# Mutational analysis of a nanobody designed against a DUF2513 protein

The starting design is a nanobody that rests all three of its binding loops (CDRs) on a DUF2513 domain-containing protein from Pseudomonas sp. ICMP 460, possibly represented here by a single domain. All structures and changes in binding are computed, and none has been confirmed by measurement.

Target sequence: MERNLNLALSILQTVAKHQDLAGISSMLLINSLMGTQNGIQAIQCDGYIDLIHHLDLLVGAGYLLCHGRNPSLIGDEVGCSNEPTFYHLTWAGHDLLDALSSR

Starting nanobody: QVQLVESGGGLVQAGDSLRLSCAASGRTLNAKAMGWFRQALGKEREFVAVIFWHFRNTYYTDSVKGRFTISRDNAKNTVYLQMNSLKPEDTAVYYCARGDGAGVSDYSSADEYDYWGQGTQVTVSS

Predicted structure:
Amino acid sequence: MERNLNLALSILQTVAKHQDLAGISSMLLINSLMGTQNGIQAIQCDGYIDLIHHLDLLVGAGYLLCHGRNPSLIGDEVGCSNEPTFYHLTWAGHDLLDALSSR
Amino acid sequence: QVQLVESGGGLVQAGDSLRLSCAASGRTLNAKAMGWFRQALGKEREFVAVIFWHFRNTYYTDSVKGRFTISRDNAKNTVYLQMNSLKPEDTAVYYCARGDGAGVSDYSSADEYDYWGQGTQVTVSS
């Protein structure tokens, strides 16, 4: 799968707009980008794997942090295996968002 | 600024087909969702169809499912609404709209869309 910079921009924008103290839940993020109402619907859509791959790329590159429900207050686990899973923009993620927004 | 311009409306008979176009002018469109809404005389604007840009996921109001198809052309920044088997109750002004995706959690709500076209009239005679 090639990197899609327009998709990356959309992911970063969605996280930036909707994150609160707990970040944005993976369900809200995925559903917002695909127009789905739940995870079962999302998994059945074409492009779900590509979206998950782009999320993995952004986390692996340090632009997103995925974690459990409250990484800063109760010491929830960092990592994408938590249930529920949340995402935050990192400092570098904000920088990438700014760079992609200005192109 | 992004400007949206609809075209392709007209007067047709029940059972006919029309294809509406929505062209974005200005900068390249980086929308997450593009939608079509319609407003019949004396009624509120209602959701018709939406396409999510990156994955081409499409969703429709129940009354048009199987008859209308929304699609996009990456090369031309253009969204289409193919309307088949038109009925008199499809008569309305059709509006193209853009949602920035960052807030499109309820794609059937007009409030989720930040740019609108001027509308194109579709009239279906019995």
């Amino acid at each position: 799968m090639e990197r899609n910079l327009n998709l990356a921009l959309s992911i970063l924008q969605t996280v930036a707009k909707h994150q609160d103290l707990a970040g944005i839940s993976s369900m809200l993020l995925i559903n917002s980008l695909m127009g789905t109402q739940n995870g079962i619907q999302a998994i059945q859509c074409d492009g779900y794997i590509d979206l998950i791959h782009h999320l993995d790329l952004l986390v692996g590159a340090g632009y997103l942090l995925c974690h459990g429900r409250n990484p800063s207050l109760i010491g929830d686990e960092v990592g994408c295996s938590n249930e529920p899973t949340f995402y935050h923009l990192t400092w570098a993620g904000h920088d990438l968002l700014d760079a992609l927004s200005s192109r | 600024q992004v400007q949206l311009v609809e075209s392709g409306g007209g007067l047709v008979q029940a059972g006919d087909s029309l294809r509406l176009s929505c062209a974005a002018s200005g900068r390249t469109l980086n929308a997450k969702a593009m939608g079509w809404f319609r407003q019949a005389l004396g009624k509120e604007r209602e959701f018709v169809a939406v396409i999510f840009w990156h994955f081409r996921n499409t969703y429709y109001t129940d009354s048009v499912k199987g008859r209308f198809t929304i699609s996009r052309d990456n090369a031309k920044n253009t969204v289409y609404l193919q309307m088949n088997s038109l009925k008199p109750e499809d008569t309305a002004v059709y509006y193209c709209a853009r949602g920035d995706g960052a807030g499109v959690s309820d794609y059937s709500s007009a409030d989720e869309y930040d740019y609108w076209g001027q509308g194109t009239q579709v009239t279906v005679s019995s």

Numbering is sequential along each chain and follows no antibody scheme. In CDR1, Arg27 hydrogen-bonds to the backbone of target Arg103, Asn30 touches target Leu9, and Lys32 lies against target Ser10 and Leu33 while bonding to Gln13. In CDR2, His54 meets target Asn6, Leu7 and Ser10, and Phe55 sits among target Leu7, Met34, Gly47 and Leu51. Phe52 covers target Leu33 to Gly35, where Asn57 and Tyr59 both bond to the Met34 backbone. CDR3 reaches target Lys17, Ser32 and Gly35.

Each design mutates the best nanobody so far, called the working design, and is compared with it. Mutations are carried forward only where stated.

## 1. Serine in place of Tyr59

The variant with serine in place of Tyr59, in CDR2, is predicted to be a weaker binder than the working design. Tyrosine bonds to the backbone of target Met34 and lies against Gly35, whereas serine makes no lasting contact and is probably too short to reach. Binder Tyr107 also loses target Gly35, although Phe55 gains target Leu33.

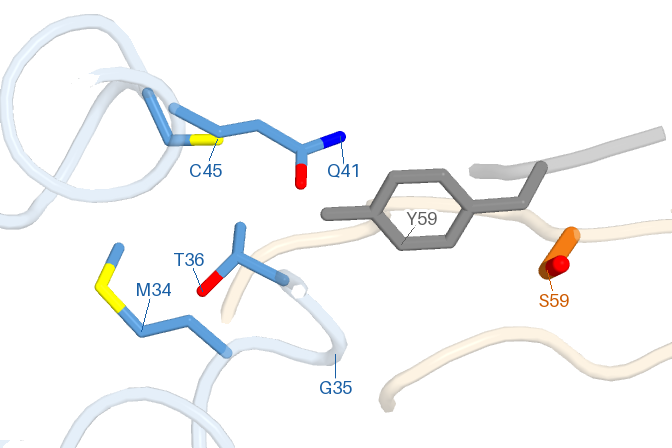
Serine (orange, the new side chain) in place of Tyr59 (gray, the old), with target residues including Met34 and Gly35 in blue. In every panel, a dashed line is a polar contact in that particular model; the discussion ignores those that don't recur across predictions.

## 2. Tyrosine in place of Phe55

If tyrosine were put in place of Phe55, in CDR2, binding would probably be severely compromised. The complex can no longer be modelled reliably, so the new contacts are unknown. Phenylalanine occupies a largely nonpolar site around target Leu7, Met34 and Leu51, which may offer an added hydroxyl neither room nor a partner.

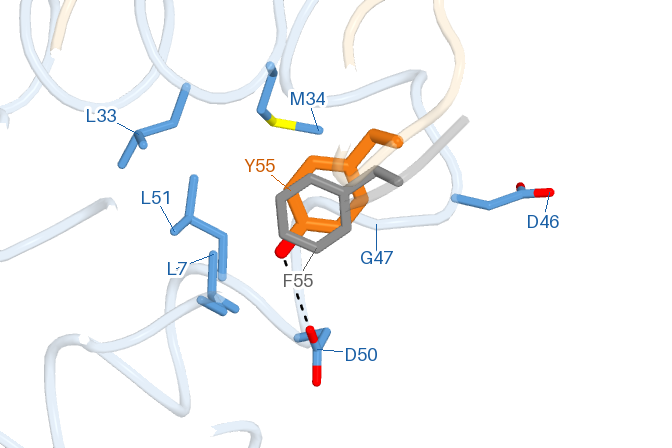
Tyrosine in place of Phe55, with target Leu7, Met34, Gly47 and Leu51.

## 3. Arginine in place of Asn30

Arginine in place of Asn30, in CDR1, is predicted to be detrimental to binding. It trades contact with target Leu9 for a hydrogen bond to the backbone of target Leu100, and binder Ala102 gains target Thr14. A long, charged side chain may be a poor neighbour for the leucine.

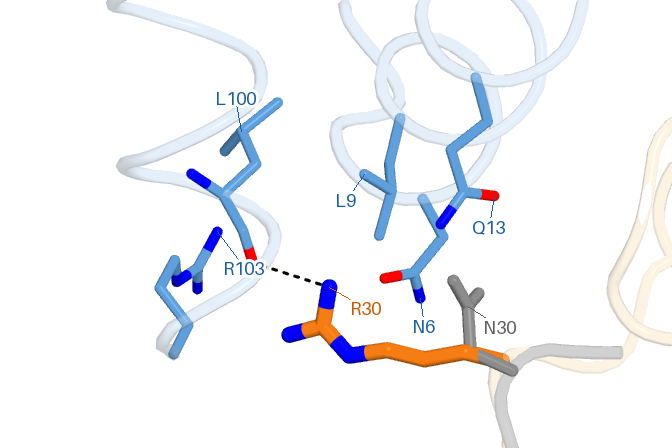
Arginine in place of Asn30, with target Leu9 and Leu100.

## 4. Lysine in place of Phe52 and tyrosine in place of Asp100

With lysine in place of Phe52 (CDR2) and tyrosine in place of Asp100 (CDR3), predicted binding falls sharply. No dependable arrangement of the complex emerges. Phe52 covers target Leu33, Met34 and Gly35, while Asp100 only grazes target Lys17. A charge on that nonpolar patch is a plausible cause, but the two mutations cannot be separated.

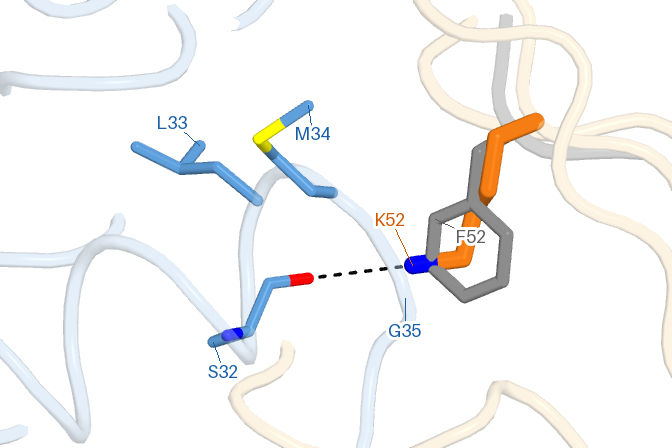
Lysine in place of Phe52, with target Leu33, Met34 and Gly35.

## 5. Serine in place of Asn30

The variant with serine in place of Asn30 is expected to bind about as well as the working design. Serine keeps the contact with target Leu9, suggesting that a smaller neutral residue suffices. New hydrogen bonds from binder Lys32 to target Ser32, and from Tyr59 to the target's Gly35 backbone, bring no evident advantage.

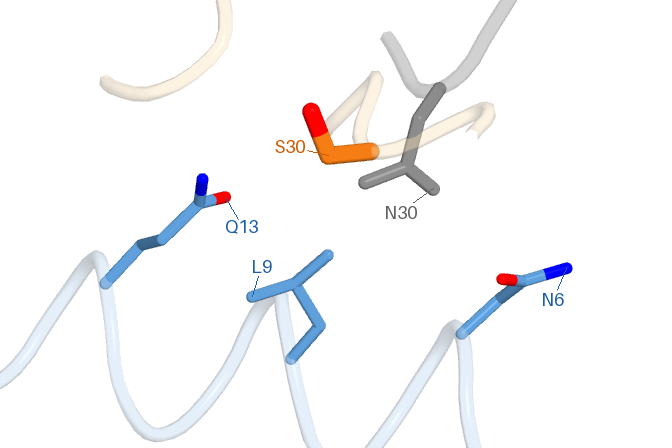
Serine in place of Asn30, with target Asn6, Leu9 and Gln13.

## 6. Leucine in place of Ala102

If leucine were put in place of Ala102, in CDR3, binding would probably be little changed. Alanine touches target Lys17, whereas leucine bonds to target His18 and Ser32 through its backbone, which requires no particular side chain. Binder Lys32 adds bonds to target Thr14 and Ser32, and Phe55 reaches target Leu33, without net benefit.

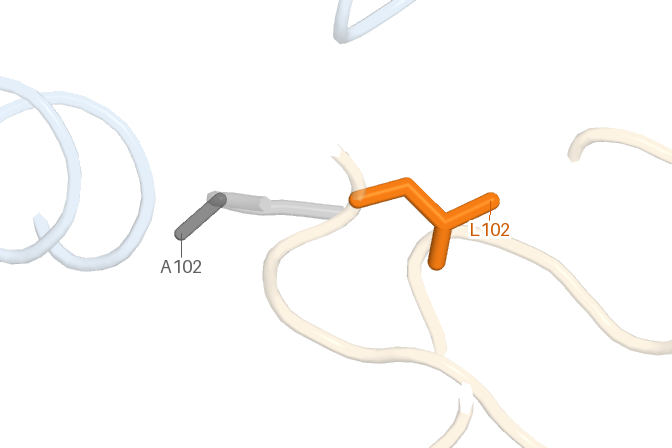
Leucine in place of Ala102, with the old binder laid onto the new pose and no target residue near enough to draw.

## 7. Phenylalanine in place of His54

Phenylalanine in place of His54, in CDR2, is predicted to weaken binding. The new ring still meets target Asn6 and Leu7 but loses both the packing and the hydrogen bond with Ser10. Binder Val104 gains a backbone bond with target Ser32. This partly polar helix face may suit a small, polar ring better.

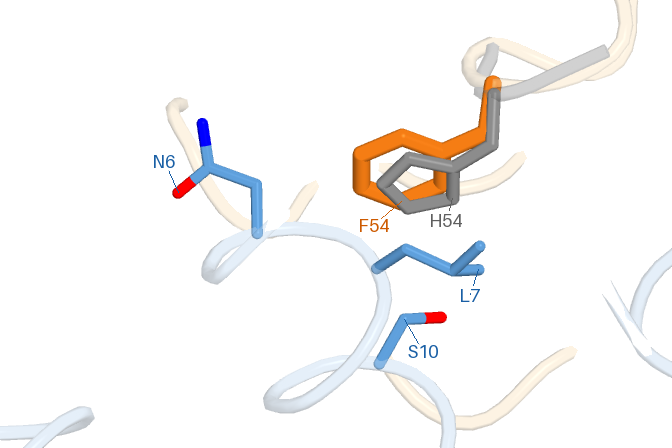
Phenylalanine in place of His54, with target Asn6, Leu7 and Ser10.

## 8. Phenylalanine in place of Leu29 and leucine in place of Ala33

With phenylalanine in place of Leu29 and leucine in place of Ala33, both in CDR1, predicted binding rises. Neither original residue holds a steady contact. Phe29 now lies against target Asn6, Leu9 and Arg103, while binder Leu33 stays clear of the target, and binder Val104 gains target His18 and Leu28. The broad aromatic ring is the more visible explanation, but an indirect effect of the leucine on loop shape remains possible. Both mutations enter the working design.

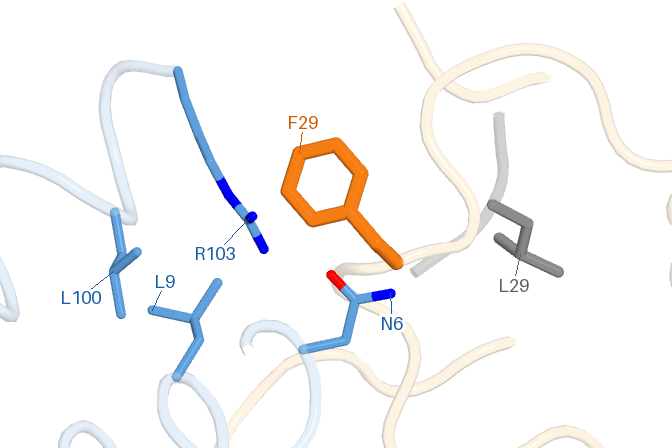
Phenylalanine in place of Leu29, with target Asn6, Leu9 and Arg103 and the old binder laid onto the new pose.

## 9. Glycine in place of Arg27 and asparagine in place of Asp100

The variant with glycine in place of Arg27 (CDR1) and asparagine in place of Asp100 (CDR3) is predicted to be a weaker binder. Glycine loses the bond to the backbone of target Arg103, while asparagine, like aspartate, only brushes target Gln13. Binder Tyr59 gains a bond to the target's Gly35 backbone. The missing arginine may explain the decline, though the lost aspartate charge could also contribute.

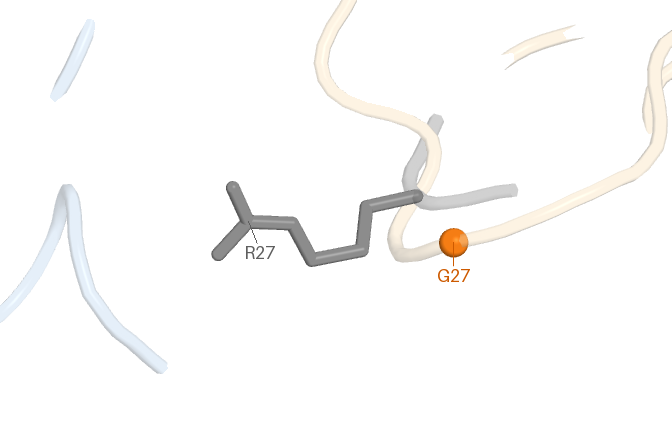
Glycine in place of Arg27, with the old binder laid onto the new pose and no target residue near enough to draw.

## 10. Glutamine in place of Asn30

If glutamine were put in place of Asn30, binding would probably stay much the same. Asparagine now only grazes target Leu9. Glutamine lies against target Asn6 and Leu9 and bonds to Ser10 and the Asn6 backbone, while the backbone of binder Gly101 bonds to target Thr14. These bonds may merely replace ones made with water.

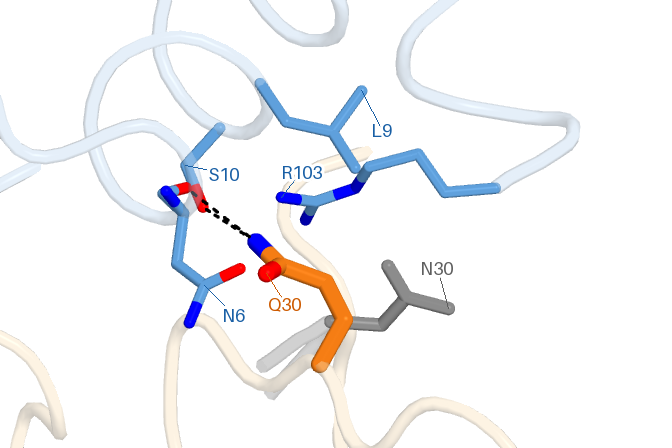
Glutamine in place of Asn30, with target Asn6, Leu9 and Ser10.

## 11. Threonine in place of Ala31

Threonine in place of Ala31, in CDR1, is predicted to be beneficial for binding. Both residues make only marginal contact with target Ser10, so their own contacts do not explain the gain. Binder Phe29 newly reaches target Ser101, hinting that the branched threonine may help position the loop. Thr31 joins the working design.

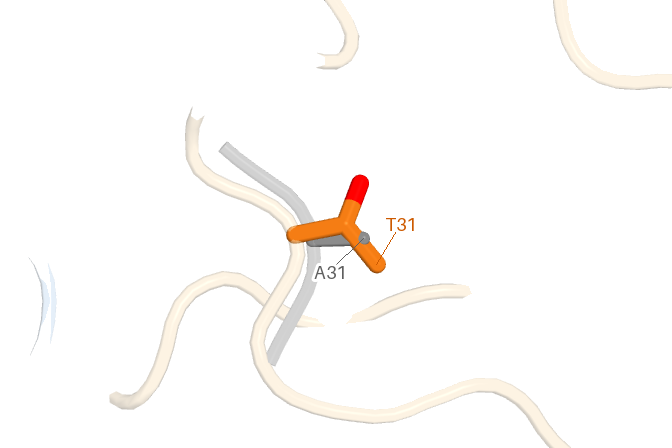
Threonine in place of Ala31, with no target residue near enough to draw.

## 12. Isoleucine in place of Phe55 and tyrosine in place of Gly101

With isoleucine in place of Phe55 (CDR2) and tyrosine in place of Gly101 (CDR3), predicted binding falls steeply. Isoleucine keeps target Met34 but loses Leu7, Gly47 and Leu51. Tyrosine leans on target Gln13 and Lys17, where glycine only skimmed Thr14 and His18. Binder Asn57 gains target Cys45, but binder Asn30, Lys32 and Ala102 lose contacts. An underfilled nonpolar site, a crowded CDR3, or both could be responsible.

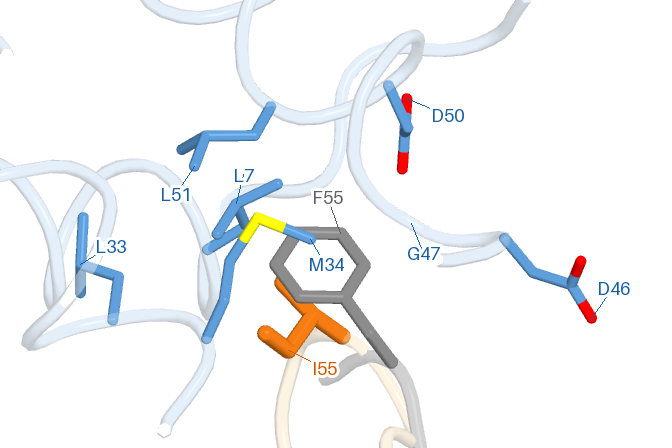
Isoleucine in place of Phe55, with target Leu7, Met34, Gly47 and Leu51.

## 13. Valine in place of Arg27 and asparagine in place of Thr31

The variant with valine in place of Arg27 and asparagine in place of Thr31 is expected to be a weaker binder. Valine loses the bonds to the backbone of target Ser101 and Arg103, and asparagine only skims target Asn6, Leu9, Ser10 and Gln13. The nanobody shifts, gaining CDR3 contacts with target Ser10, Gln13 and Thr14 while Phe29 leaves target Leu9, Ser101 and Arg103. Either mutation could have loosened the hold of CDR1.

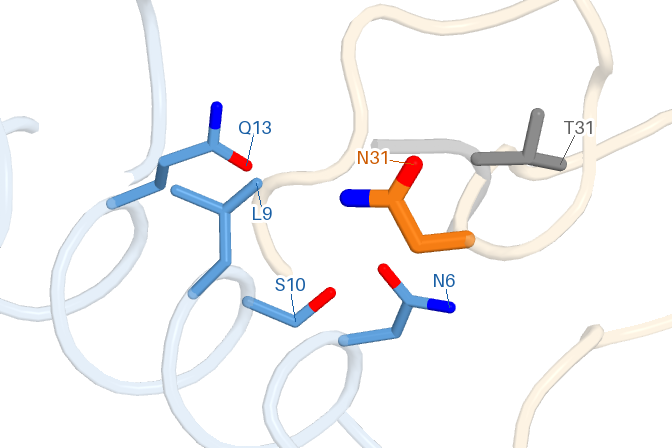
Asparagine in place of Thr31, with target Asn6, Leu9, Ser10 and Gln13.

## 14. Tryptophan in place of His54

If tryptophan were put in place of His54, binding would probably be compromised. Tryptophan keeps target Asn6, Leu7 and a hydrogen bond to Ser10, but no longer packs against that serine, and binder Phe29 loses target Ser101. The bond alone therefore seems insufficient. Both larger rings fare worse than histidine, suggesting that size matters here.

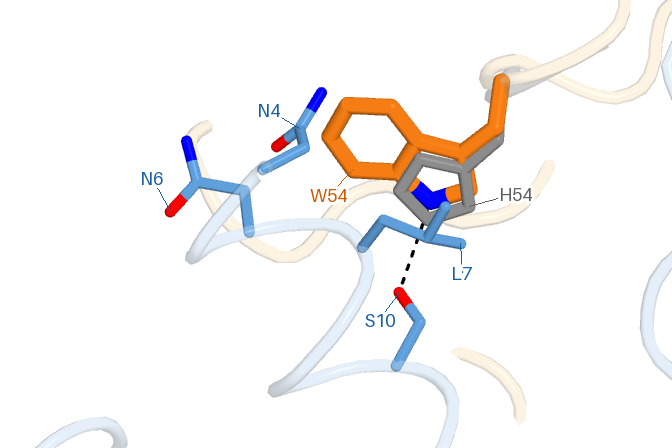
Tryptophan in place of His54, with target Asn6, Leu7 and Ser10.

## 15. Arginine in place of Asn57

Arginine in place of Asn57, in CDR2, is predicted to harm binding. Asparagine touches target Met34 and bonds to its backbone, whereas arginine extends to target Gly35, Thr36 and Gln41. Binder Tyr59 loses its hold on target Met34 and Gly35, and Phe52 loses target Leu33. The long side chain appears to disturb its neighbours, a cost not offset by Lys32 gaining target Thr14 and Phe55 gaining target Leu33.

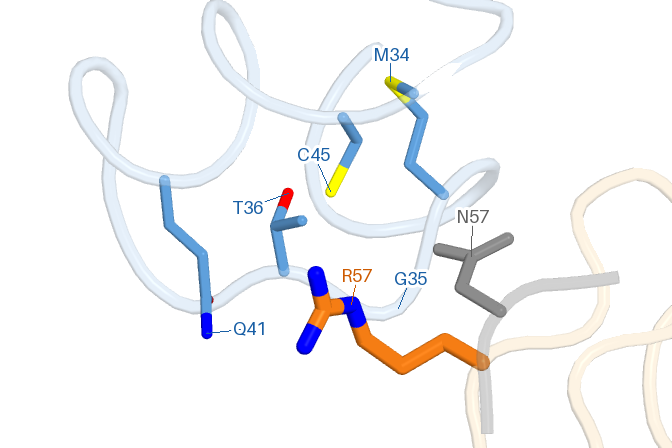
Arginine in place of Asn57, with target Met34, Gly35, Thr36 and Gln41.

## 16. Leucine in place of Lys32

With leucine in place of Lys32, in CDR1, predicted binding rises. Leucine gives up the lysine's hydrogen bonds to target Ser32 but keeps target Leu33, a neighbour that plausibly prefers an uncharged partner. CDR3 also rearranges: Asp100 bonds to target Gln13 and Ser105 to target His18, while Ala102 and Val104 lose their contacts with the His18 region. Binder Phe55 gains target Asp50. Leu32 is carried into the working design.

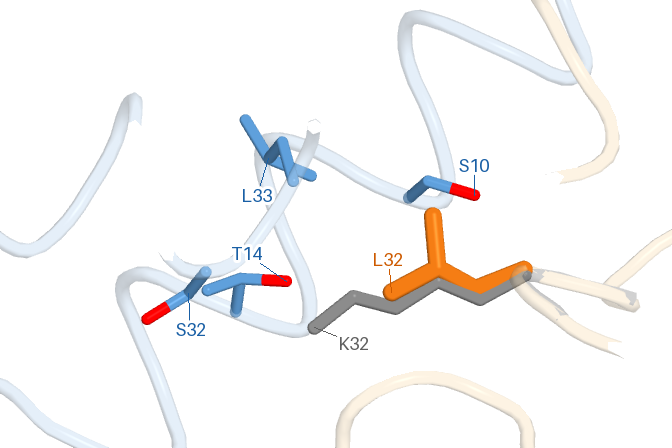
Leucine in place of Lys32, with target Ser10, Thr14, Ser32 and Leu33.

## 17. Phenylalanine in place of His54 and aspartate in place of Ser105

The variant with phenylalanine in place of His54 (CDR2) and aspartate in place of Ser105 (CDR3) is predicted to be a much weaker binder. Phenylalanine keeps target Asn6, Leu7 and Ser10 but cannot hydrogen-bond. Aspartate loses the serine's bonds to target His18 and Ser32, and binder Asp100 loses its bond to target Gln13. Phenylalanine alone cost less in design 7, so aspartate may add to the damage, although the backgrounds differ.

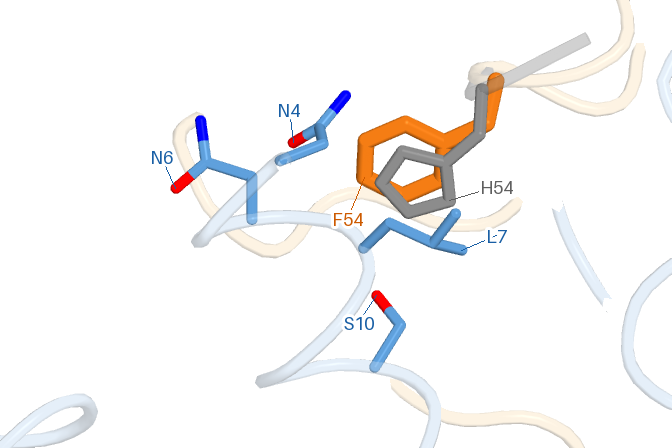
Phenylalanine in place of His54, with target Asn6, Leu7 and Ser10.

## The final design and what the target favors

The best overall is design 16, which carries Phe29, Thr31, Leu32 and Leu33. It is predicted to bind far better than the starting nanobody, and its interface is modelled with confidence.

Final nanobody: QVQLVESGGGLVQAGDSLRLSCAASGRTFNTLLMGWFRQALGKEREFVAVIFWHFRNTYYTDSVKGRFTISRDNAKNTVYLQMNSLKPEDTAVYYCARGDGAGVSDYSSADEYDYWGQGTQVTVSS

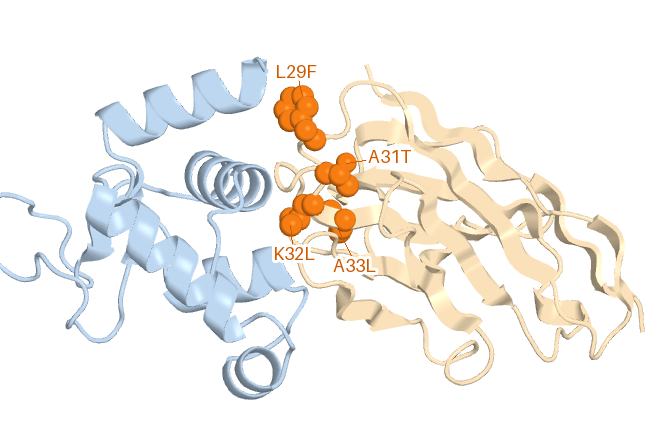
The final complex, with the target in pale blue, the binder in pale orange and side chains that differ from the start as orange spheres.

The predictions favor keeping CDR2 intact. Binder Phe55 fills the site by target Leu7 and Leu51, and Phe52 covers target Leu33 to Gly35. A compact, polar His54 meets target Ser10, while Asn57 and Tyr59 bond to the target's Met34 backbone.

In CDR1 they favor leucine at position 32, against target Leu33, and threonine at 31. Phe29, beside target Leu9, is supported only together with binder Leu33, and the case for Arg27 also rests on paired mutations. Position 30 accepts the neutral asparagine, serine or glutamine. In CDR3, Asp100 and Ser105 supply hydrogen bonds to target Gln13, His18 and Ser32, though neither was varied alone.

The predictions disfavor a hydroxyl on the ring at binder position 55, larger rings at 54, arginine at 30 or 57, and a short serine at 59. They give no reason to pursue extra hydrogen bonds at the expense of close nonpolar fit.